Biochemist: What surface does this nanobody cover on its target, the PucR C-terminal helix-turn-helix domain-containing protein from Actinomycetes?

The target sequence is MSGIARSLARGPELLATLERYYAHDMHRRNTAAALNIHPRTLDYRLQRVRQLTDVDPGSARGVRILSAVVARASSGAWTT

The starting nanobody is EVQLVESGGGLVQAGGSLRLSCVASGITISSSVMAWYRQPPGNERDWVATIYYELIGDADSVKGRFTVSRDNAKNTLYLQMNSLEPEDTATYYCWDAFLRIWGQGTLVTVSS

This is the structural model for those sequences.
């Protein structure tokens, strides 16, 4: 977990991409639109995530691991 | 309009400290992926540090010396730089990964 988080921190655009990807249910066009990028750029960034973390963001394992890293569990929900 | 405005740069002796600020307007930084980059003279911009909620990462070259933080009430991102070395001389930029917006930069010069 922490190693994957450190790897993603080196590419903040990849971290932002993963957040939107999972927020939009892994929908290619909706994710690209939310990031204001072309869908091919999204494809490239997702490949970069796989290269950087050795985890495929589109796989079941990827969802479980990477969504936890980008999850909003730290979200301010615990502060009230 | 969205703006990021860095400040706090200047001339400092090796071994010294500086705190950089990045004041954001038009966006809320508490829920964004924010980063610091630096561009040494004659070189490309290099990643320095990232903050996203509790997720913090920093480059090996600055680990233990630089600390990224934010004050959500002031919508301000900080970079505390300690034990500065001449190799840290660069223009420092804050950056928002969702909007892909850069600040204007603030120059840090570290003299030996």

Structural biologist: It covers a largely helical patch around the target's Ala9, Pro12, Leu15 and Ala16, extending to Asn36 and Ser74. All structures and binding outcomes here are computed, not measured. Numbering is sequential along each chain; substituted residues are the nanobody's, and the partners they touch are the target's.

Biochemist: What does p.Thr50Val + p.Ala97Gly do?

Structural biologist: Thr50 in CDR2 hydrogen-bonds to the target's Ala9 backbone, and Ala97 in CDR3 rests on Pro12. The pair is computed to be strongly unfavorable. Val50 touches Ala9 and Pro12, Gly97 only grazes the target, and framework Trp47 loses its own bond to Ala9. Removing a hydroxyl and loosening CDR3 may both contribute.

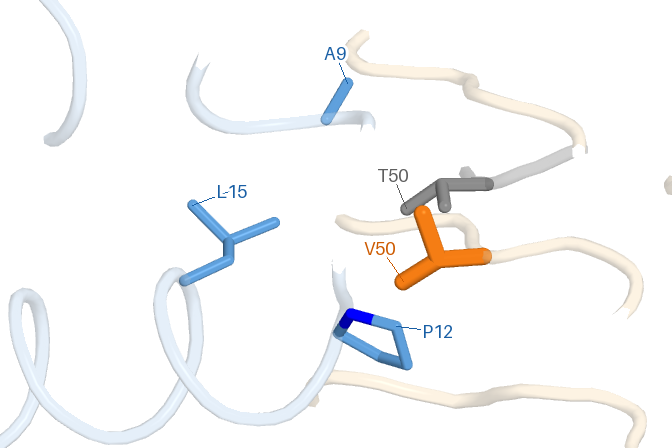
The site of p.Thr50Val near target Ala9, Pro12 and Leu15, with the old side chain gray, the new one orange and target residues blue. Dashes in these pictures mark polar contacts in a single prediction; a bond that most other predictions lack is treated as absent in the text.

Biochemist: And p.Leu55Ile + p.Ala97Asp + p.Phe98Pro?

Structural biologist: Leu55 in CDR2 meets Ala5 and Leu15, Ala97 meets Pro12, and Phe98 in CDR3 covers Ala16, Glu19 and Arg20. This mutant is computed to be highly unfavorable, with no reliable binding arrangement. Placing a charge against Pro12 and removing the aromatic ring are plausible causes.

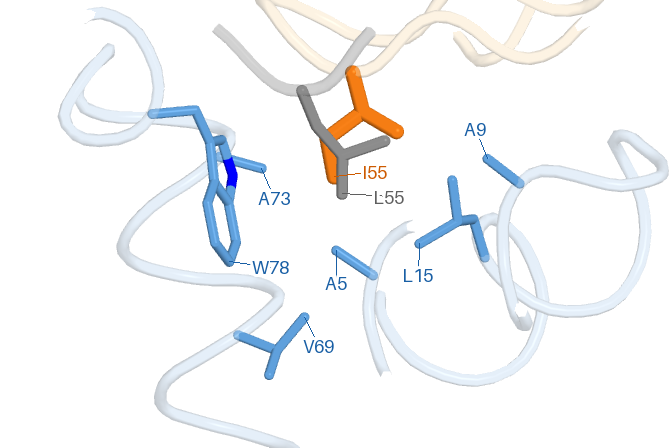
The p.Leu55Ile site with target Ala5, Ala9 and Leu15.

Biochemist: What about p.Tyr53Asn + p.Leu55Phe + p.Ala97Leu?

Structural biologist: Tyr53 in CDR2 lies against Ser74, Leu55 against Ala5 and Leu15, and Ala97 against Pro12. Together the substitutions are computed to be very unfavorable. The nanobody's placement becomes uncertain, perhaps because the larger side chains lack room.

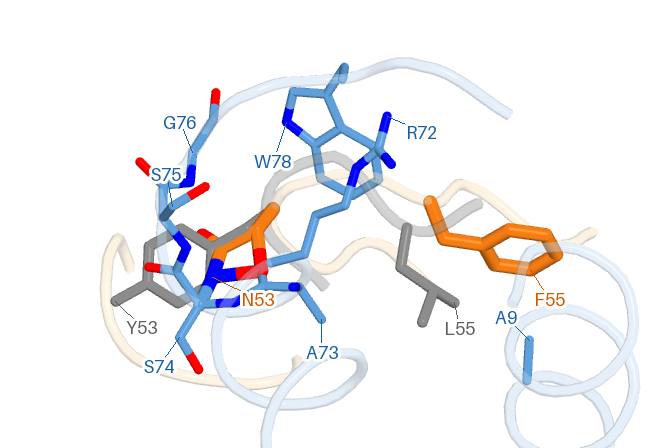
The p.Leu55Phe and p.Tyr53Asn sites with target Ala9, Ala73 and Ser74.

Biochemist: How does p.Val33Leu + p.Thr50Met + p.Ala97Leu fare?

Structural biologist: Val33 in CDR1 touches Pro12, Leu15 and Ala16, beside Thr50 on Ala9 and Ala97 on Pro12. The result is computed to be strongly unfavorable, without a dependable docking. Every replacement is larger, so crowding against the helix seems likely.

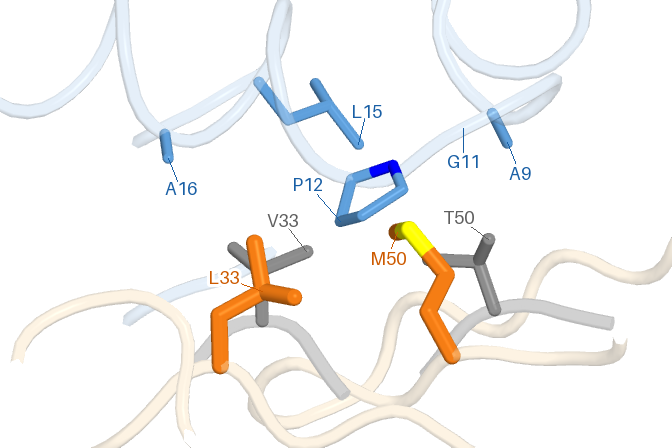
The p.Val33Leu and p.Thr50Met sites with target Ala9, Pro12 and Leu15.

Biochemist: And p.Val33Met + p.Thr50Ser + p.Tyr52Arg?

Structural biologist: Val33 and Thr50 hold those same helix contacts, while Tyr52 in CDR2 leans on Leu15. The combination is computed to be unfavorable by a wide margin. No trustworthy complex emerges; arginine may suit the nonpolar Leu15 poorly, though its effect isn't isolated.

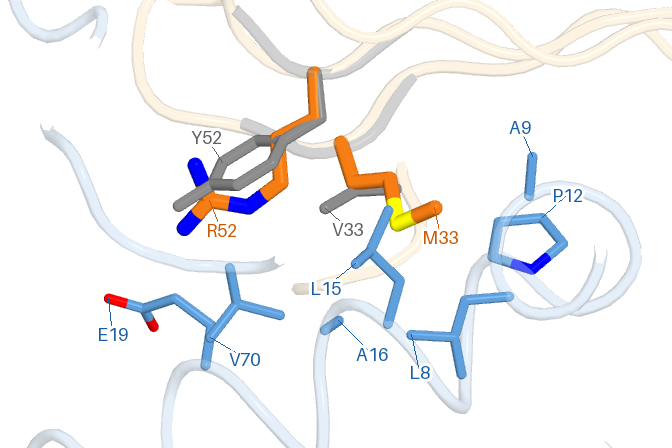
The p.Tyr52Arg and p.Val33Met sites, laid onto the earlier design's pose, with target Pro12, Leu15 and Glu19.

Biochemist: What happens with p.Thr50Leu + p.Glu54Ser + p.Trp95Met?

Structural biologist: Thr50 bonds to Ala9, Glu54 in CDR2 has no steady partner, and Trp95 in CDR3 covers Pro12 and Glu13. This is computed to be about neutral, so the starting design remains the baseline. Leu50 spreads over Ala9, Gly11, Pro12 and Leu15, while Ser54 and Met95 only brush the target. Added nonpolar contact may offset the lost ring and hydrogen bonds to Ala9.

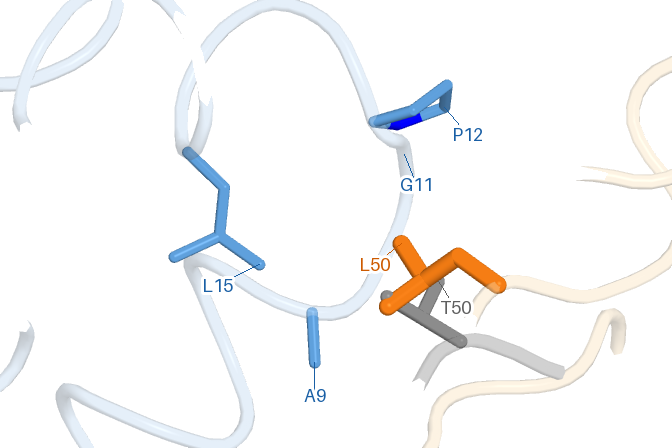
The p.Thr50Leu site with target Ala9, Gly11, Pro12 and Leu15.

Biochemist: What about p.Ser30Arg + p.Tyr52Phe + p.Glu54Ser?

Structural biologist: Ser30 in CDR1 and Glu54 lack steady contacts, and Tyr52 touches Leu15. The mutant is computed to be clearly favorable and becomes the baseline. Phe52 reaches Leu15, Glu19, Val70 and Ala73. Ser54 pairs backbone to backbone with Ala73, also hydrogen-bonds to the Ala73 and Trp78 backbones, and touches Gly76, Trp78 and Thr79. Arg30 finds no steady partner. A closer CDR2 fit probably helps, but no single substitution can be credited.

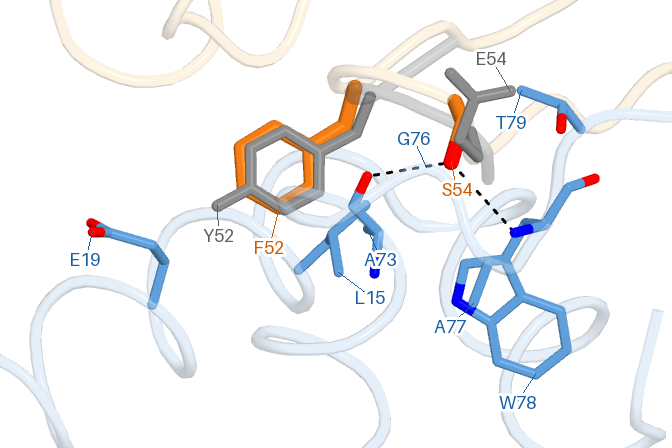
The p.Glu54Ser and p.Tyr52Phe sites with target Leu15, Ala73 and Trp78.

Biochemist: And p.Tyr53Phe + p.Arg100Gln?

Structural biologist: Tyr53 now rests on Ala73 and Ser74; Arg100 in CDR3 bonds to the Asn36 backbone, near the like-charged Arg45. The change is computed to be essentially neutral and isn't kept. Phe53 retains those contacts, and Gln100 hydrogen-bonds to Arg45 and the Leu35 backbone. Relieved repulsion may be balanced by Ala97 leaving Pro12 and Phe98 leaving Leu35.

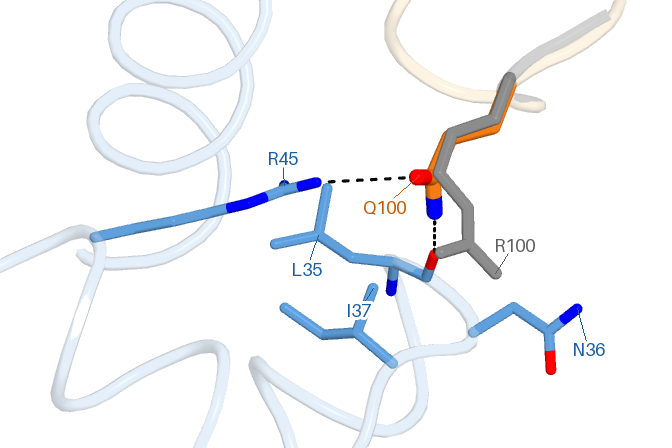
The p.Arg100Gln site with target Leu35, Asn36 and Arg45.

Biochemist: What does p.Phe98Gln do alone?

Structural biologist: Phe98 spans Ala16, Glu19, Arg20 and Leu35 in this baseline. Replacing it is computed to be plainly unfavorable. Gln98 keeps Ala16 and hydrogen-bonds to Glu19, but gives up Arg20 and Leu35. A polar bond apparently cannot replace the ring's broad coverage.

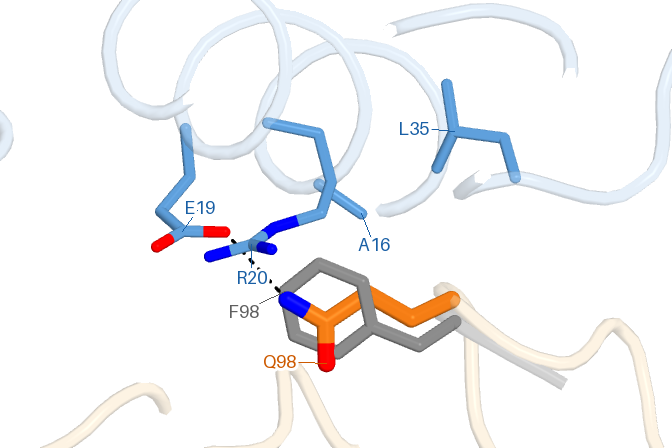
The p.Phe98Gln site with target Ala16, Glu19, Arg20 and Leu35.

Biochemist: How about p.Ile29Val + p.Tyr53Gly?

Structural biologist: Ile29 in CDR1 has no steady contact, and Tyr53 lies on Ala73 and Ser74. The pair is computed to be favorable and is carried forward. Val29 stays clear and Gly53 skims Ala73 and Ala77. Phe52 gains Ser74, while Ser54 gains a bond to the Arg72 backbone but leaves Gly76. Glycine may let the loop settle closer, though Val29 could contribute.

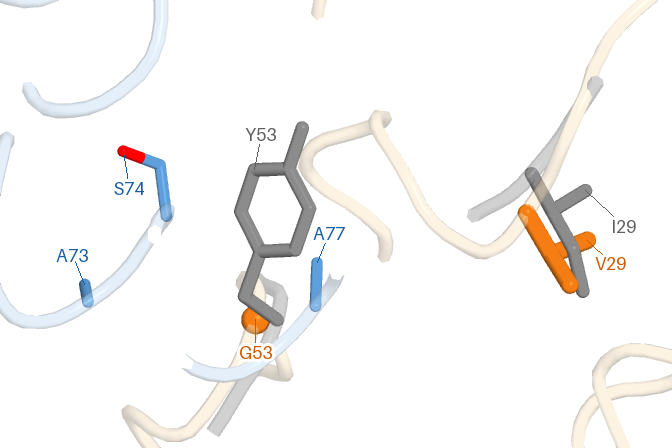
The p.Tyr53Gly and p.Ile29Val sites with target Ala73, Ser74 and Ala77.

Biochemist: And p.Leu99Thr?

Structural biologist: Leu99 in CDR3 makes no steady target contact. Its replacement is computed to be distinctly favorable, giving a new baseline. Thr99 has no steady partner either, and Ala97 eases off Pro12. The contacts don't explain this gain.

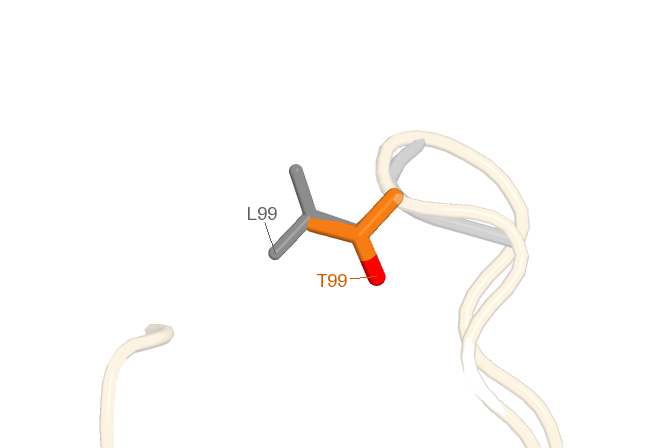
The p.Leu99Thr site, with no target residue close enough to be drawn.

Biochemist: What about p.Val33Ala?

Structural biologist: Val33 sits against Pro12, Leu15 and Ala16. Shortening it is computed to be clearly unfavorable. Ala33 scarcely reaches Pro12, and although Ala97 regains that residue, Trp47 loses it. Ser54 also loses its backbone pairing with Ala73, and Phe98 leaves Leu35. Valine probably fills a space that helps seat the whole interface.

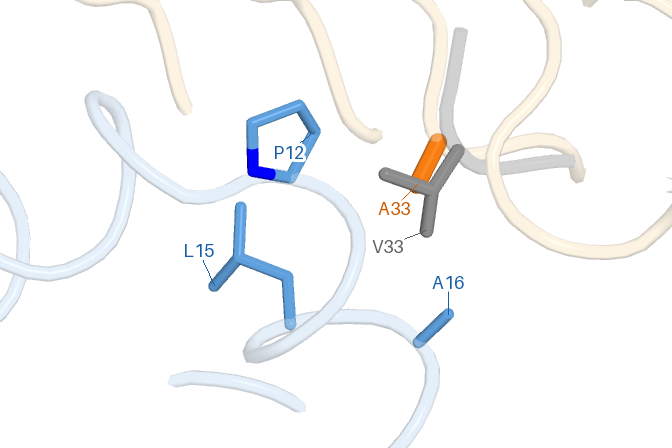
The p.Val33Ala site with target Pro12, Leu15 and Ala16.

Biochemist: How does p.Ala35Leu + p.Phe52Trp + p.Ser54Glu fare?

Structural biologist: Ala35 in CDR1 touches Pro12; Phe52 contacts Leu15, Glu19, Val70, Ala73 and Ser74; Ser54 pairs with Ala73 and again touches Gly76. The mutant is computed to be very unfavorable. Its position on the target is unresolved, possibly because each substitution adds bulk at a close contact.

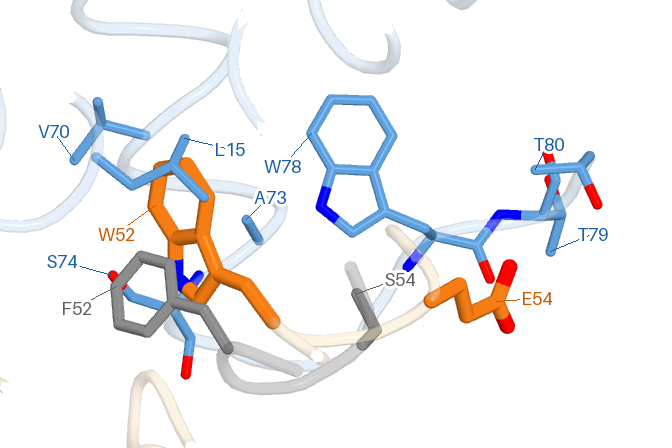
The p.Phe52Trp and p.Ser54Glu sites with target Leu15, Val70 and Ala73.

Biochemist: And p.Phe52Trp + p.Phe98Glu?

Structural biologist: Phe52 bridges Leu15 and the helix around Ala73, while Phe98 covers Ala16, Glu19, Arg20 and Leu35. These substitutions are computed to be strongly unfavorable. Trp52 keeps the same partners, but Glu98 has no steady contact and Val33 loses Leu15. Losing the ring and placing an acid near Glu19 probably hurts, though tryptophan may share the blame.

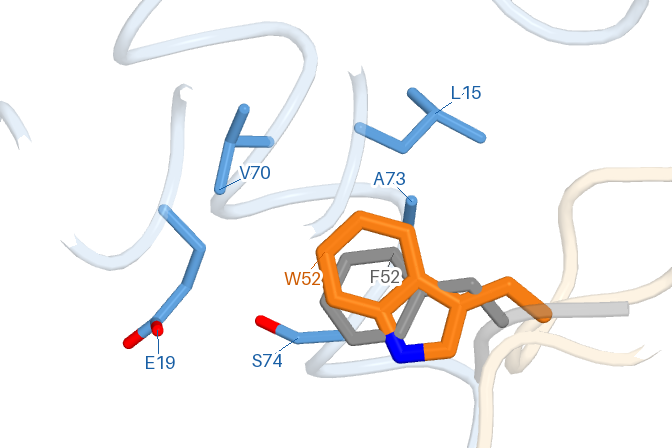
The p.Phe52Trp site with target Leu15, Glu19, Val70 and Ala73.

Biochemist: What happens with p.Phe52Tyr + p.Ala97Ser?

Structural biologist: Phe52 forms that same bridge, and Ala97 lightly touches Pro12, Glu13 and Ala16. Adding these hydroxyls is computed to be highly unfavorable. Tyr52 loses Leu15, Ser97 remains peripheral, Thr50 shifts off Ala9, and Trp47 leaves Pro12. Either polar group might disturb this largely nonpolar fit.

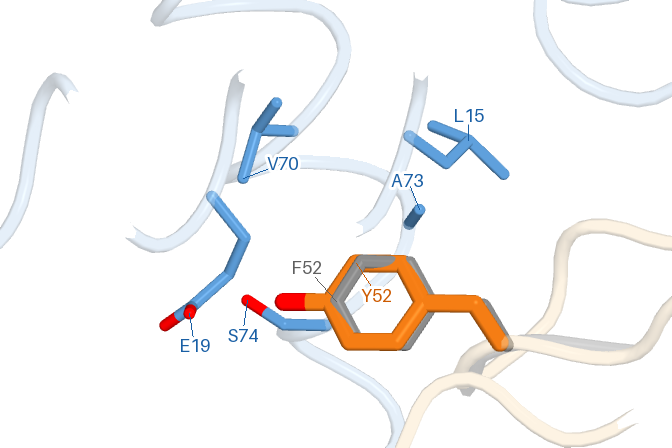
The p.Phe52Tyr site with target Leu15, Val70 and Ala73.

Biochemist: And p.Ser54Asp?

Structural biologist: Ser54 pairs with the Ala73 backbone and lies against Gly76. Aspartate here is computed to be plainly unfavorable. The backbone bond survives, but the Gly76 contact goes. A larger, charged group probably fits poorly beside the target's backbone carbonyls.

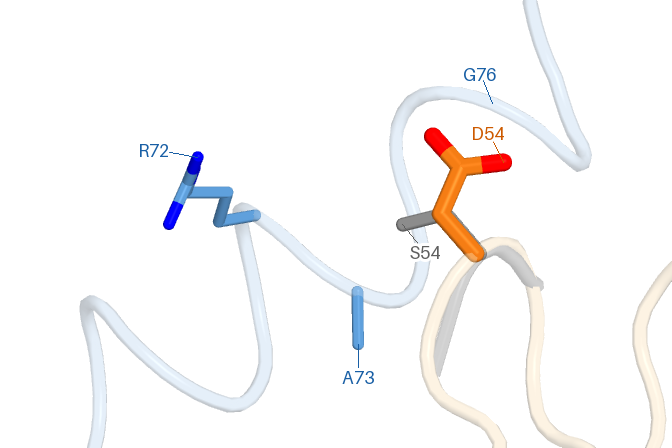
The p.Ser54Asp site with target Arg72, Ala73 and Gly76.

Biochemist: What about p.Ser54Trp + p.Leu55Gln + p.Trp95Phe?

Structural biologist: Ser54 holds Ala73 and Gly76, Leu55 now touches Ala5, Ala9, Leu15 and Ala73, and Trp95 covers Pro12 and Glu13. The set is computed to be unfavorable by a large margin. Phe95 keeps its partners, but Trp54 touches Ala73 without the backbone bond, Gln55 disengages, and Arg100 loses its bonds to Leu35 and Asn36. Disruption of CDR2 seems the likeliest cause.

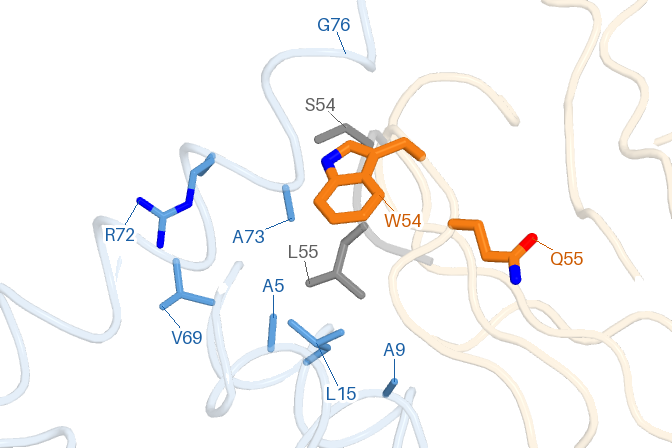
The p.Ser54Trp and p.Leu55Gln sites with target Ala9, Leu15 and Ala73.

Biochemist: And p.Ser54Leu + p.Ala97Leu?

Structural biologist: Ser54 sits against Ala73 and Gly76, and Ala97 grazes Pro12, Glu13 and Ala16. This mutant is computed to be strongly unfavorable, with no convincing placement. Either site may be too cramped for leucine.

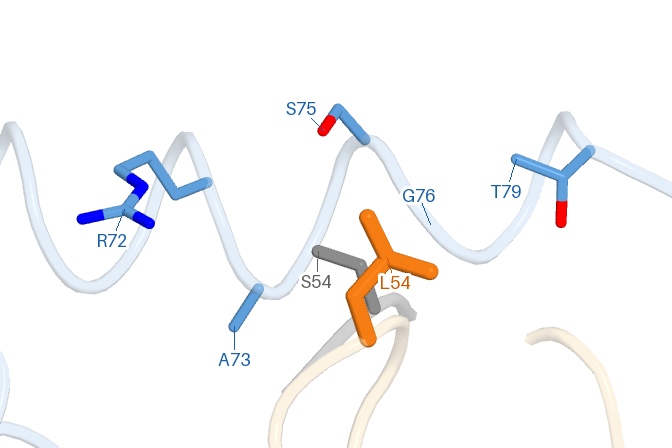
The p.Ser54Leu site with target Arg72, Ala73 and Gly76.

Biochemist: Which design comes out best?

Structural biologist: The one carrying p.Ile29Val + p.Ser30Arg + p.Tyr52Phe + p.Tyr53Gly + p.Glu54Ser + p.Leu99Thr is computed to be far more favorable than the start. In its confidently predicted interface, Arg30 also hydrogen-bonds to the target's Ala77 backbone.

Its sequence is EVQLVESGGGLVQAGGSLRLSCVASGITVRSSVMAWYRQPPGNERDWVATIFGSLIGDADSVKGRFTVSRDNAKNTLYLQMNSLEPEDTATYYCWDAFTRIWGQGTLVTVSS

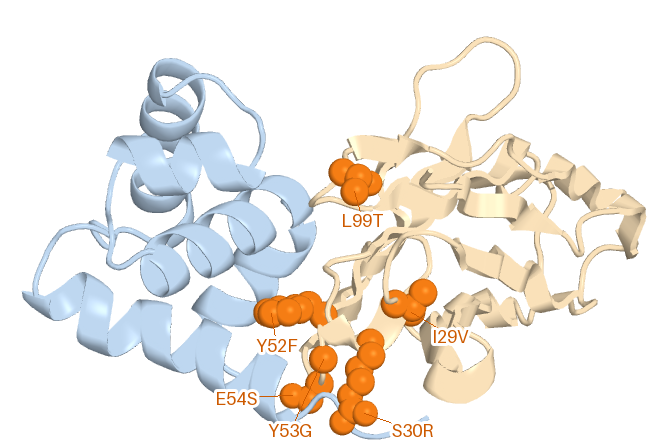
The whole final complex, with the target pale blue, the nanobody pale orange and side chains that differ from the start as orange spheres.

Biochemist: So what does this target want from a binder?

Structural biologist: The predictions favor a close, mostly nonpolar fit around the target's Pro12 and Leu15, supplied by the nanobody's Val33, Ala35, Trp47, Leu55 and Trp95. They favor phenylalanine at 52, bridging to Val70 and Ala73, and at 98, covering Ala16 through to Leu35. Hydrogen bonds to the target's backbone frame this core: Trp47 and Thr50 to Ala9, a small Ser54 to Ala73, and Arg100 to Leu35 and Asn36. Positions 50, 95 and 100 tolerate alternatives in some combinations, and Gly53 and Thr99 are favored despite little or no contact.

The predictions disfavor shrinking Val33, making position 98 polar, and putting aspartate at 54. Added bulk at 33, 54 or 97 also looks risky, although that evidence comes only from combined substitutions.